Designing a minibinder against a bacterial DUF4411 family protein

Our target is a bacterial protein of the DUF4411 family.

Target sequence: MTQPARTYLLDTNVFVEAHRRYYGFDICPGFWHWLLHHQQANHIVSIDRVRQELKTGDVLDQWIKDTAPSDLFHSTQDAAVIAHFASMMGWVQASTQFKPAAKSQFANVADGWLAAYAKAHGHVLVTHEEYAPDAKKSVPLPNVCKQFGIQYLDTFAMLRELQARFLWEQA

Starting binder: DEEKKLNKKMVKELKKIVKELKKSVKEDDEEAKKYIKPFLKYLQKIINSGDYDDETKDDVKELYDELSQ

Backbone model:
Amino acid sequence: MTQPARTYLLDTNVFVEAHRRYYGFDICPGFWHWLLHHQQANHIVSIDRVRQELKTGDVLDQWIKDTAPSDLFHSTQDAAVIAHFASMMGWVQASTQFKPAAKSQFANVADGWLAAYAKAHGHVLVTHEEYAPDAKKSVPLPNVCKQFGIQYLDTFAMLRELQARFLWEQA
Amino acid sequence: DEEKKLNKKMVKELKKIVKELKKSVKEDDEEAKKYIKPFLKYLQKIINSGDYDDETKDDVKELYDELSQ
Repeated sequence: MTQPARTYLLDTNVFVEAHRRYYGFDICPGFWHWLLHHQQANHIVSIDRVRQELKTGDVLDQWIKDTAPSDLFHSTQDAAVIAHFASMMGWVQASTQFKPAAKSQFANVADGWLAAYAKAHGHVLVTHEEYAPDAKKSVPLPNVCKQFGIQYLDTFAMLRELQARFLWEQA
Repeated sequence: DEEKKLNKKMVKELKKIVKELKKSVKEDDEEAKKYIKPFLKYLQKIINSGDYDDETKDDVKELYDELSQ
């Protein structure tokens, strides 16, 4: 079986929502084993700036320190990534739609780097954010993706595309 | 206030990027030139914007000048 044509780039909230809501370590360890399997197969990646946002001292942070491979989070210190980042941030800054606080916040979070990394590498960005054509108080990641031709989808679509099956197993 | 705090954090992040870009220029002339110009254009948009107070614009101008050397 050949690997999927796509590589999936995970935003911060994919990890947080999986841990807190959808696939808690105590009820669905299979999701986390599945994630690492696909990371080893080069189907799933994230970036160093997402790792930084996950340094919160909680169970998820500890799982990353103890279990996740160090190369799950790739470096964004790359010429192509920085060039795309600058272009995307320039577009956000020139916008008359977004409030100044939203522009400043976007400059401080991993989102612009995720978009830049996805663009530079042709990755599919995985996010639970929604496209919001009239957003003013935030810069939604999907709005950037649409502007720059970056494909995005959520965790559930990724699971279906990678044909994930989690089964209850009676002991 | 929270807006001023957010803008100071933004300037701090921009400073980190400028530091890394300057290091890359010292190590790789042609590759570094590919991302200097787009980043300078971004900084210029901040400087020329009505979005920020004079302190923030002055700080970004210093980064612009530093990277332009």

Every structure and outcome here is a computed prediction, with no laboratory measurement of affinity behind it.

We begin with S49M, in a binder loop, where the serine only grazes target Q93. Our calculations indicate that this substitution strongly disfavors complex formation. The variant cannot be placed reliably on the target, so we have no new contacts to inspect. Perhaps methionine is too bulky here, or the loop needs a small polar residue. The starting design remains the incumbent, our best so far.

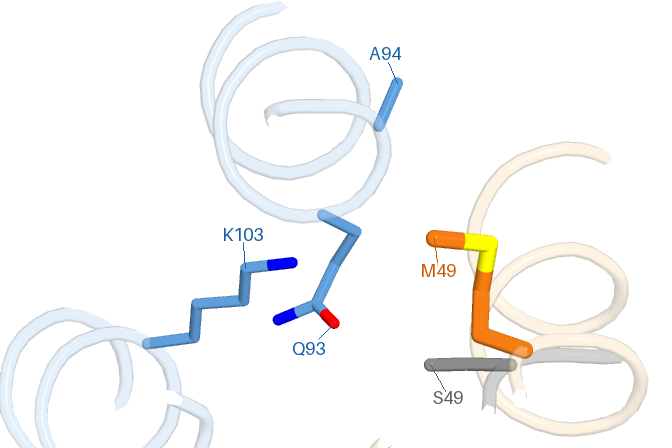
Binder substitution S49M near target Q93, A94 and K103, with the old side chain gray, the new one orange and target residues blue. The close-ups each come from a single predicted structure, whose polar contacts are dashed; the text goes by what most predictions agree on, which may be fewer bonds.

Next come L6V and L21Q, in the binder's first helix. L6 rests against target Q105 and makes a backbone hydrogen bond to N108, while L21 lies against target I82. For this variant, binding probably deteriorates sharply, and no dependable complex emerges. Valine is shorter and less suited to a helix, and glutamine brings a polar group to a greasy contact. Either could be responsible, and we keep neither.

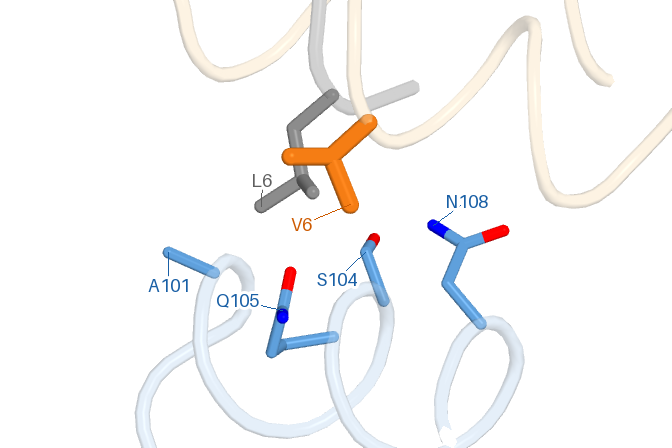
Binder substitution L6V beside target A101, S104, Q105 and N108.

Now consider the second helix, with Y35T, F39L and Y42F. Y35 covers target A79, I82 and A83, F39 meets A86, and Y42 meets M89 and Q93. The predicted grip on the target loosens greatly, and the binder's position becomes uncertain. The small alanines of this target helix may need large side chains to cover them, though we cannot apportion the loss among the substitutions.

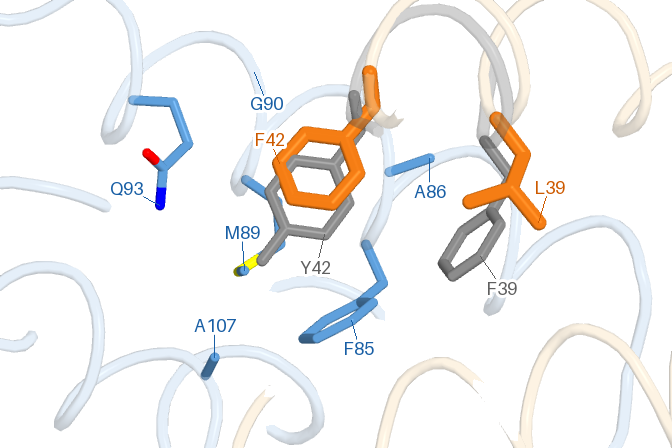
Binder substitutions Y42F and F39L with target F85, A86, M89, G90, Q93 and A107.

E20V and K45I replace a charged residue in each binder helix. E20 leans on target Q77, and K45 on target G90 and Q93. In terms of binding, the pair presumably makes the binder far superior to the incumbent. V20 keeps Q77 and adds I82, while I45 keeps its predecessor's partners and adds A94. Nearby packing shifts too, with binder Y42 and I46 easing off target Q93. Burying nonpolar side chains is probably cheaper than burying charges here, although the credit belongs to the pair. This becomes the incumbent.

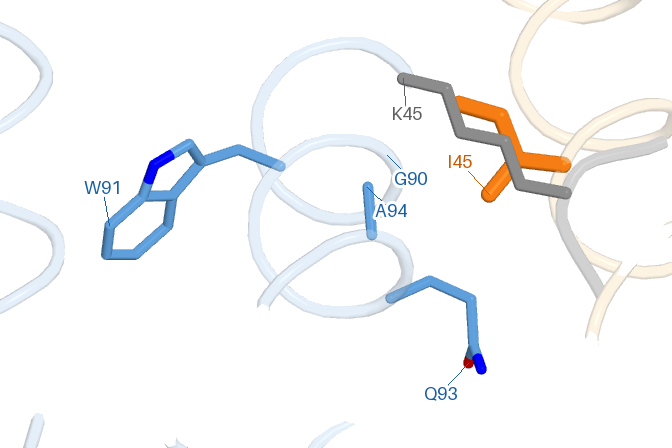
Binder substitution K45I among target G90, W91, Q93 and A94.

The binder is now changed by L6Q, I17L and Y35F. L6 contacts target N108, I17 sits against target I82, F85 and W113, and Y35 spans target A79, A80 and A83. What follows for computed binding is essentially no net effect. Q6 only brushes S104 and N108, but L17 and F35 keep the same partners as before. The hydroxyl of Y35 therefore looks dispensable, unless opposing effects cancel. The incumbent stands.

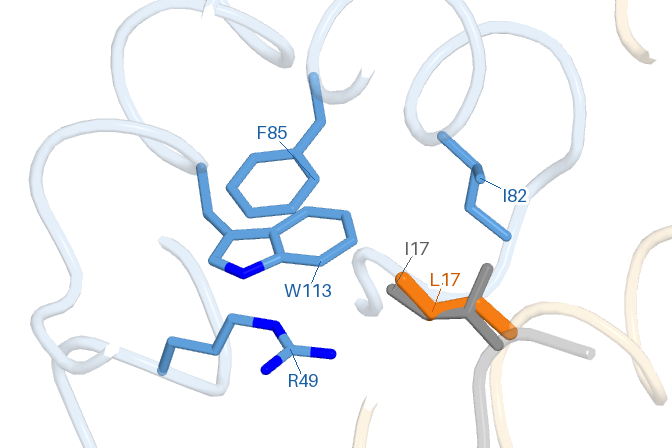
Binder substitution I17L with target R49, I82, F85 and W113.

Y42R alone replaces a second-helix ring that lies over target A86, M89 and G90. Our calculations indicate that it heavily disfavors the complex, which can no longer be modelled with confidence. A flat ring suits the shallow surface that alanine and glycine provide, whereas arginine probably brings an uncompensated charge onto it. We keep the tyrosine.

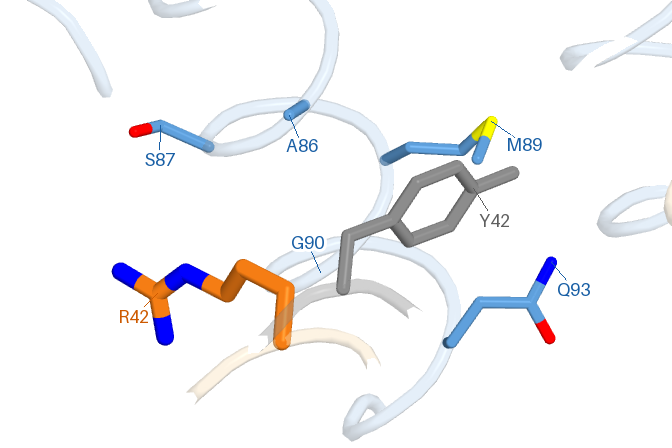
Binder substitution Y42R facing target A86, S87, M89, G90 and Q93.

The next variant combines E13D, Y42F and I46Q. Binder E13 forms a salt bridge with target R49, Y42 covers the patch we just saw, and I46 skims target Q93. Binding probably deteriorates a great deal, and no trustworthy arrangement is found. Aspartate may be too short for the bridge, and glutamine may disturb the binder's own packing. Y42F has now appeared in two poor variants, but never alone, so its role stays open.

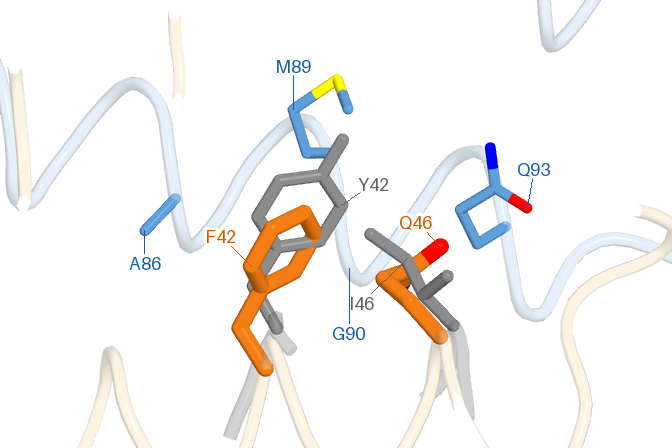
Binder substitutions Y42F and I46Q near target A86, M89, G90 and Q93.

In the binder's loop, Y52K replaces a tyrosine that lies against target Q93 and hydrogen bonds to it. The modelled grip tightens. K52 hydrogen bonds to target S104 instead, and binder E3 gains a bond to that same serine. The long, flexible lysine seems to help secure this end of the interface, and we carry it forward in the new incumbent.

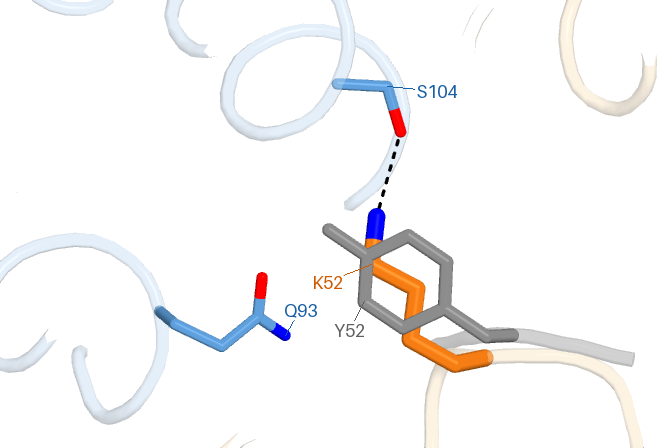
Binder substitution Y52K with target Q93 and S104.

We turn to L21V with D51N. L21 touches target A79 and I82, while D51, in the loop, hydrogen bonds to target Q93, rests on P100 and pairs with the charge of K103. The result is presumably a binder far inferior to the incumbent. V21 no longer reaches A79, N51 retains only P100, and binder P38 leaves target A83. Both the shorter side chain and the lost polar links are plausible causes, and neither substitution is kept.

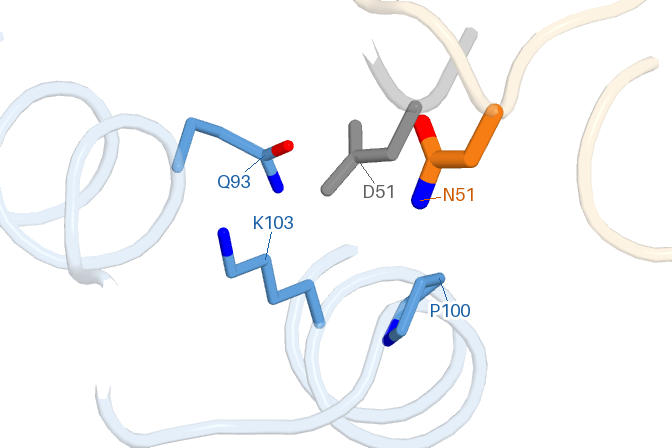
Binder substitution D51N beside target Q93, P100 and K103.

Back in the first helix, we have E3Q, I17S and S24A. E3 hydrogen bonds to target S104, I17 meets target I82, F85 and W113, and S24 has no lasting partner on the target. What follows for predicted binding is little net change. Q3 preserves the hydrogen bond, S17 keeps only I82, and A24 just reaches A79. Binder V20 gains target D78 and binder F39 gains I82, while the loop loses the S49 hydrogen bond to target Q93 and the D51 salt bridge. Gains and losses may balance, and the incumbent stays.

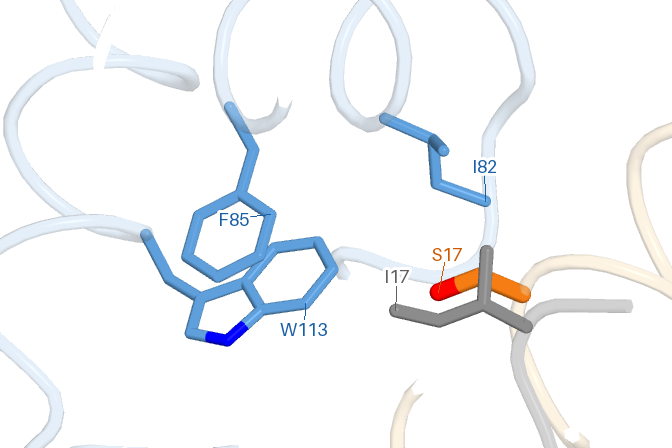
Binder substitution I17S with target I82, F85 and W113.

I17S and S24A return, this time with I46L in the second helix, where isoleucine makes only glancing contact with target Q93. Our calculations indicate that this combination favors complex formation. L46 settles against Q93, the shared substitutions behave as before, and the D51 salt bridge again disappears, but the S49 hydrogen bond survives. Leucine's different branching may fit better here, though the variants also differ at position 3, so we cannot credit it alone. All three substitutions enter the incumbent.

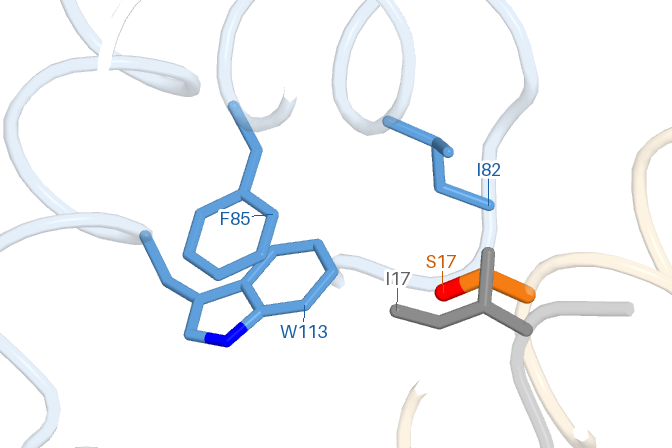
Binder substitution I17S, in the variant carrying I46L, near target I82, F85 and W113.

K9H alters a first-helix lysine that lies along target N108. For this variant, binding probably persists about unchanged. Histidine hydrogen bonds to the same asparagine, apparently trading one modest interaction for another of similar worth. We stay with lysine.

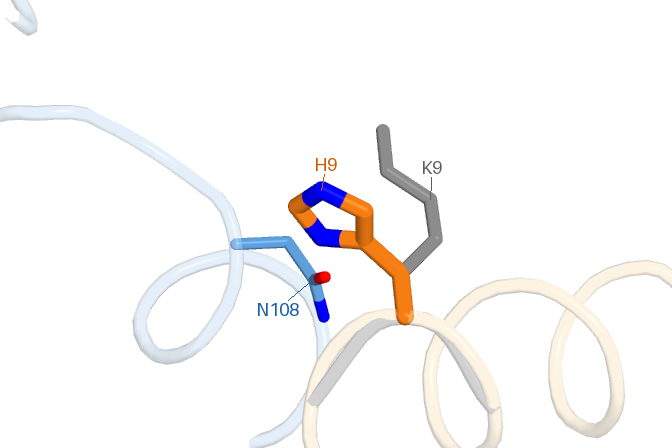
Binder substitution K9H next to target N108.

Now take V20K with K52Y. V20 nestles against target Q77, D78 and I82, and K52 hydrogen bonds to target S104. The computed grip loosens. K20 loses D78 despite its opposite charge, Y52 returns to Q93, and binder E3 and L6 both release S104. Each substitution reverses a feature of an earlier gain, restoring either a charge at 20 or the tyrosine at 52, so both may contribute. The incumbent holds.

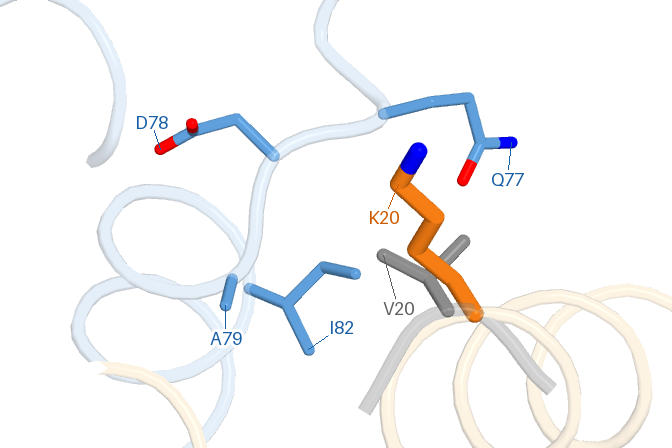
Binder substitution V20K with target Q77, D78, A79 and I82.

Y35L, on its own, replaces the second-helix ring over target A79, A80 and A83. This presumably makes the binder inferior to the incumbent. Leucine touches the same alanines, and binder M10 even gains a backbone hydrogen bond to target N108, so the contacts do not explain the loss. Since phenylalanine was tolerated and threonine appeared in a poor variant, a broad aromatic face may be what matters. Tyrosine stays.

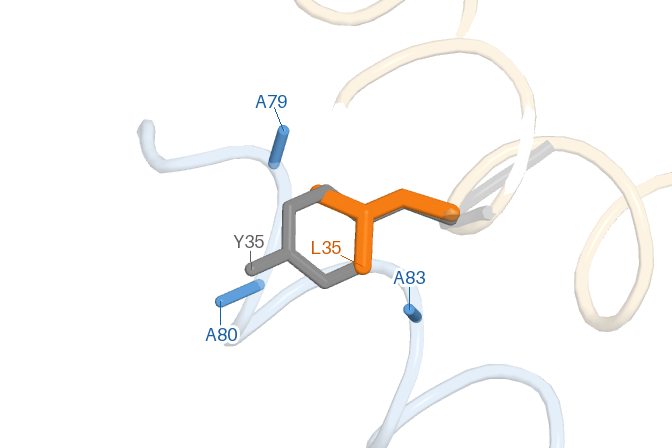
Binder substitution Y35L over target A79, A80 and A83.

E3R and M10G both lie in the first helix, where E3 bonds to target S104 and M10 rests on target A107. What follows for modelled binding is severe impairment. Neither new residue holds a stable contact, and in the loop D51 and K52 lose their target partners as well. Glycine removes a nonpolar side chain and tends to destabilize helices, while arginine reverses a charge. Either might dislodge this end of the binder, and we discard both.

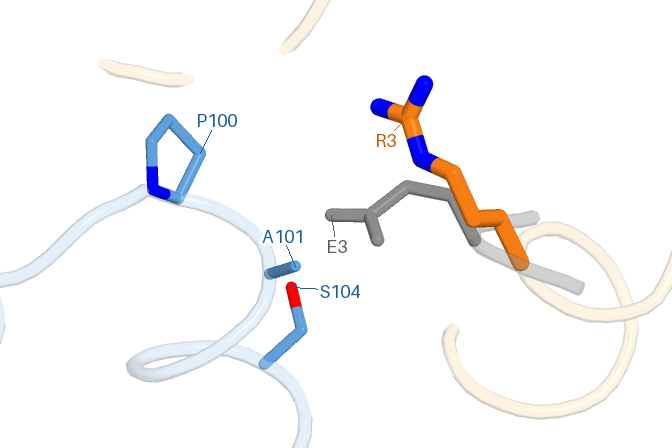
Binder substitution E3R near target P100, A101 and S104.

Another variant carries E3H, K9E and K52G. Binder E3 and K52 hydrogen bond to target S104, and K9 lies along target N108. Our calculations indicate that these substitutions strongly disfavor complex formation. H3 scarcely reaches S104, E9 and G52 make no persistent contact, and binder L6 loses both S104 and N108. These contacts appear to support one another, although we cannot tell which substitution undoes them. The incumbent is unchanged.

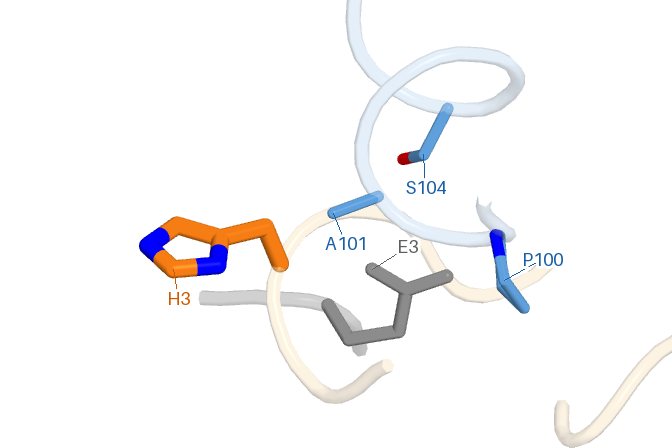
Binder substitution E3H with target P100, A101 and S104.

Then we have L21K with D51E. L21 sits against target A79 and I82, and D51 bonds to target Q93 and touches P100. Binding probably deteriorates drastically, with no reliable placement on the target. Lysine brings charge to a nonpolar patch, and glutamate, though still acidic, may be too long for the loop's geometry. The two remain confounded, and neither is kept.

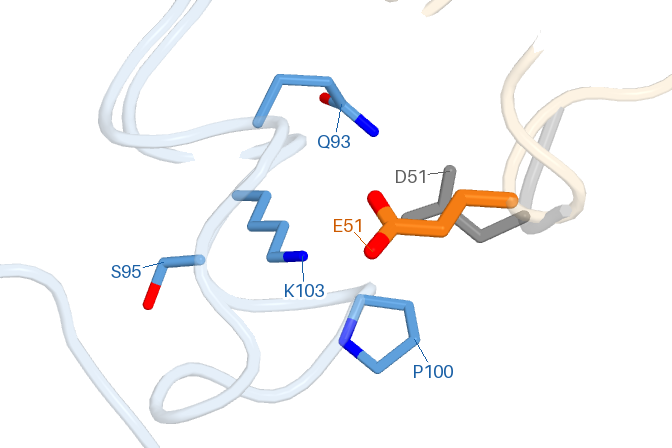
Binder substitution D51E, with the variant laid onto the earlier design's pose, near target Q93, S95, P100 and K103.

The best design overall is thus the incumbent carrying I17S, E20V, S24A, K45I, I46L and Y52K. It is predicted to bind far better than the start, with a confidently modelled interface.

Final binder: DEEKKLNKKMVKELKKSVKVLKKAVKEDDEEAKKYIKPFLKYLQILINSGDKDDETKDDVKELYDELSQ

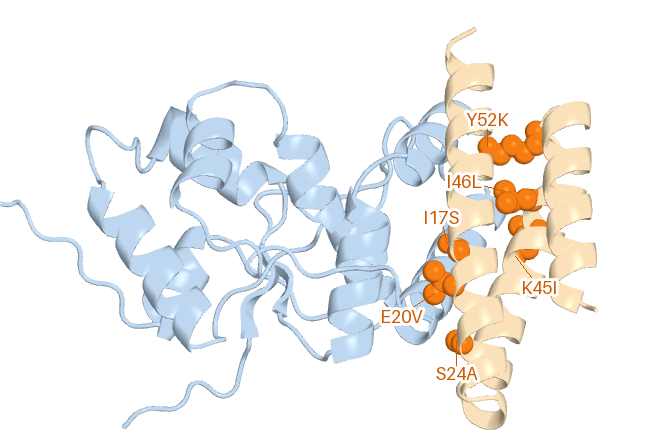
The whole final complex, with the target pale blue, the binder pale orange and side chains that differ from the start as orange spheres.

So what does this target want? The predictions favor nonpolar cover along its helix from A79 to A94. That means an aromatic ring at binder position 35, F39 and Y42 retained over the middle, V20 and L21 against target I82, and I45 and L46 around target Q93. Position 17 is more forgiving, since the best design does without its contacts to target F85 and W113.

Around that core, the predictions favor binder S49 and D51 hydrogen bonding to target Q93, E3 and K52 bonding to target S104, and E13 pairing with target R49. Binder L6 and M10 supply packing around target S104 to N108, and position 9 accepts lysine or histidine. The salt bridge to target K103 appears optional.

The clearest things to avoid, from single substitutions, are methionine at binder position 49, arginine at 42 and leucine at 35. More tentatively, because they were tested in combination, the predictions argue against charge at 20 or 45, shorter or polar residues at 21, any replacement tried for D51, and substitutions that strip away the contacts around target S104 and N108.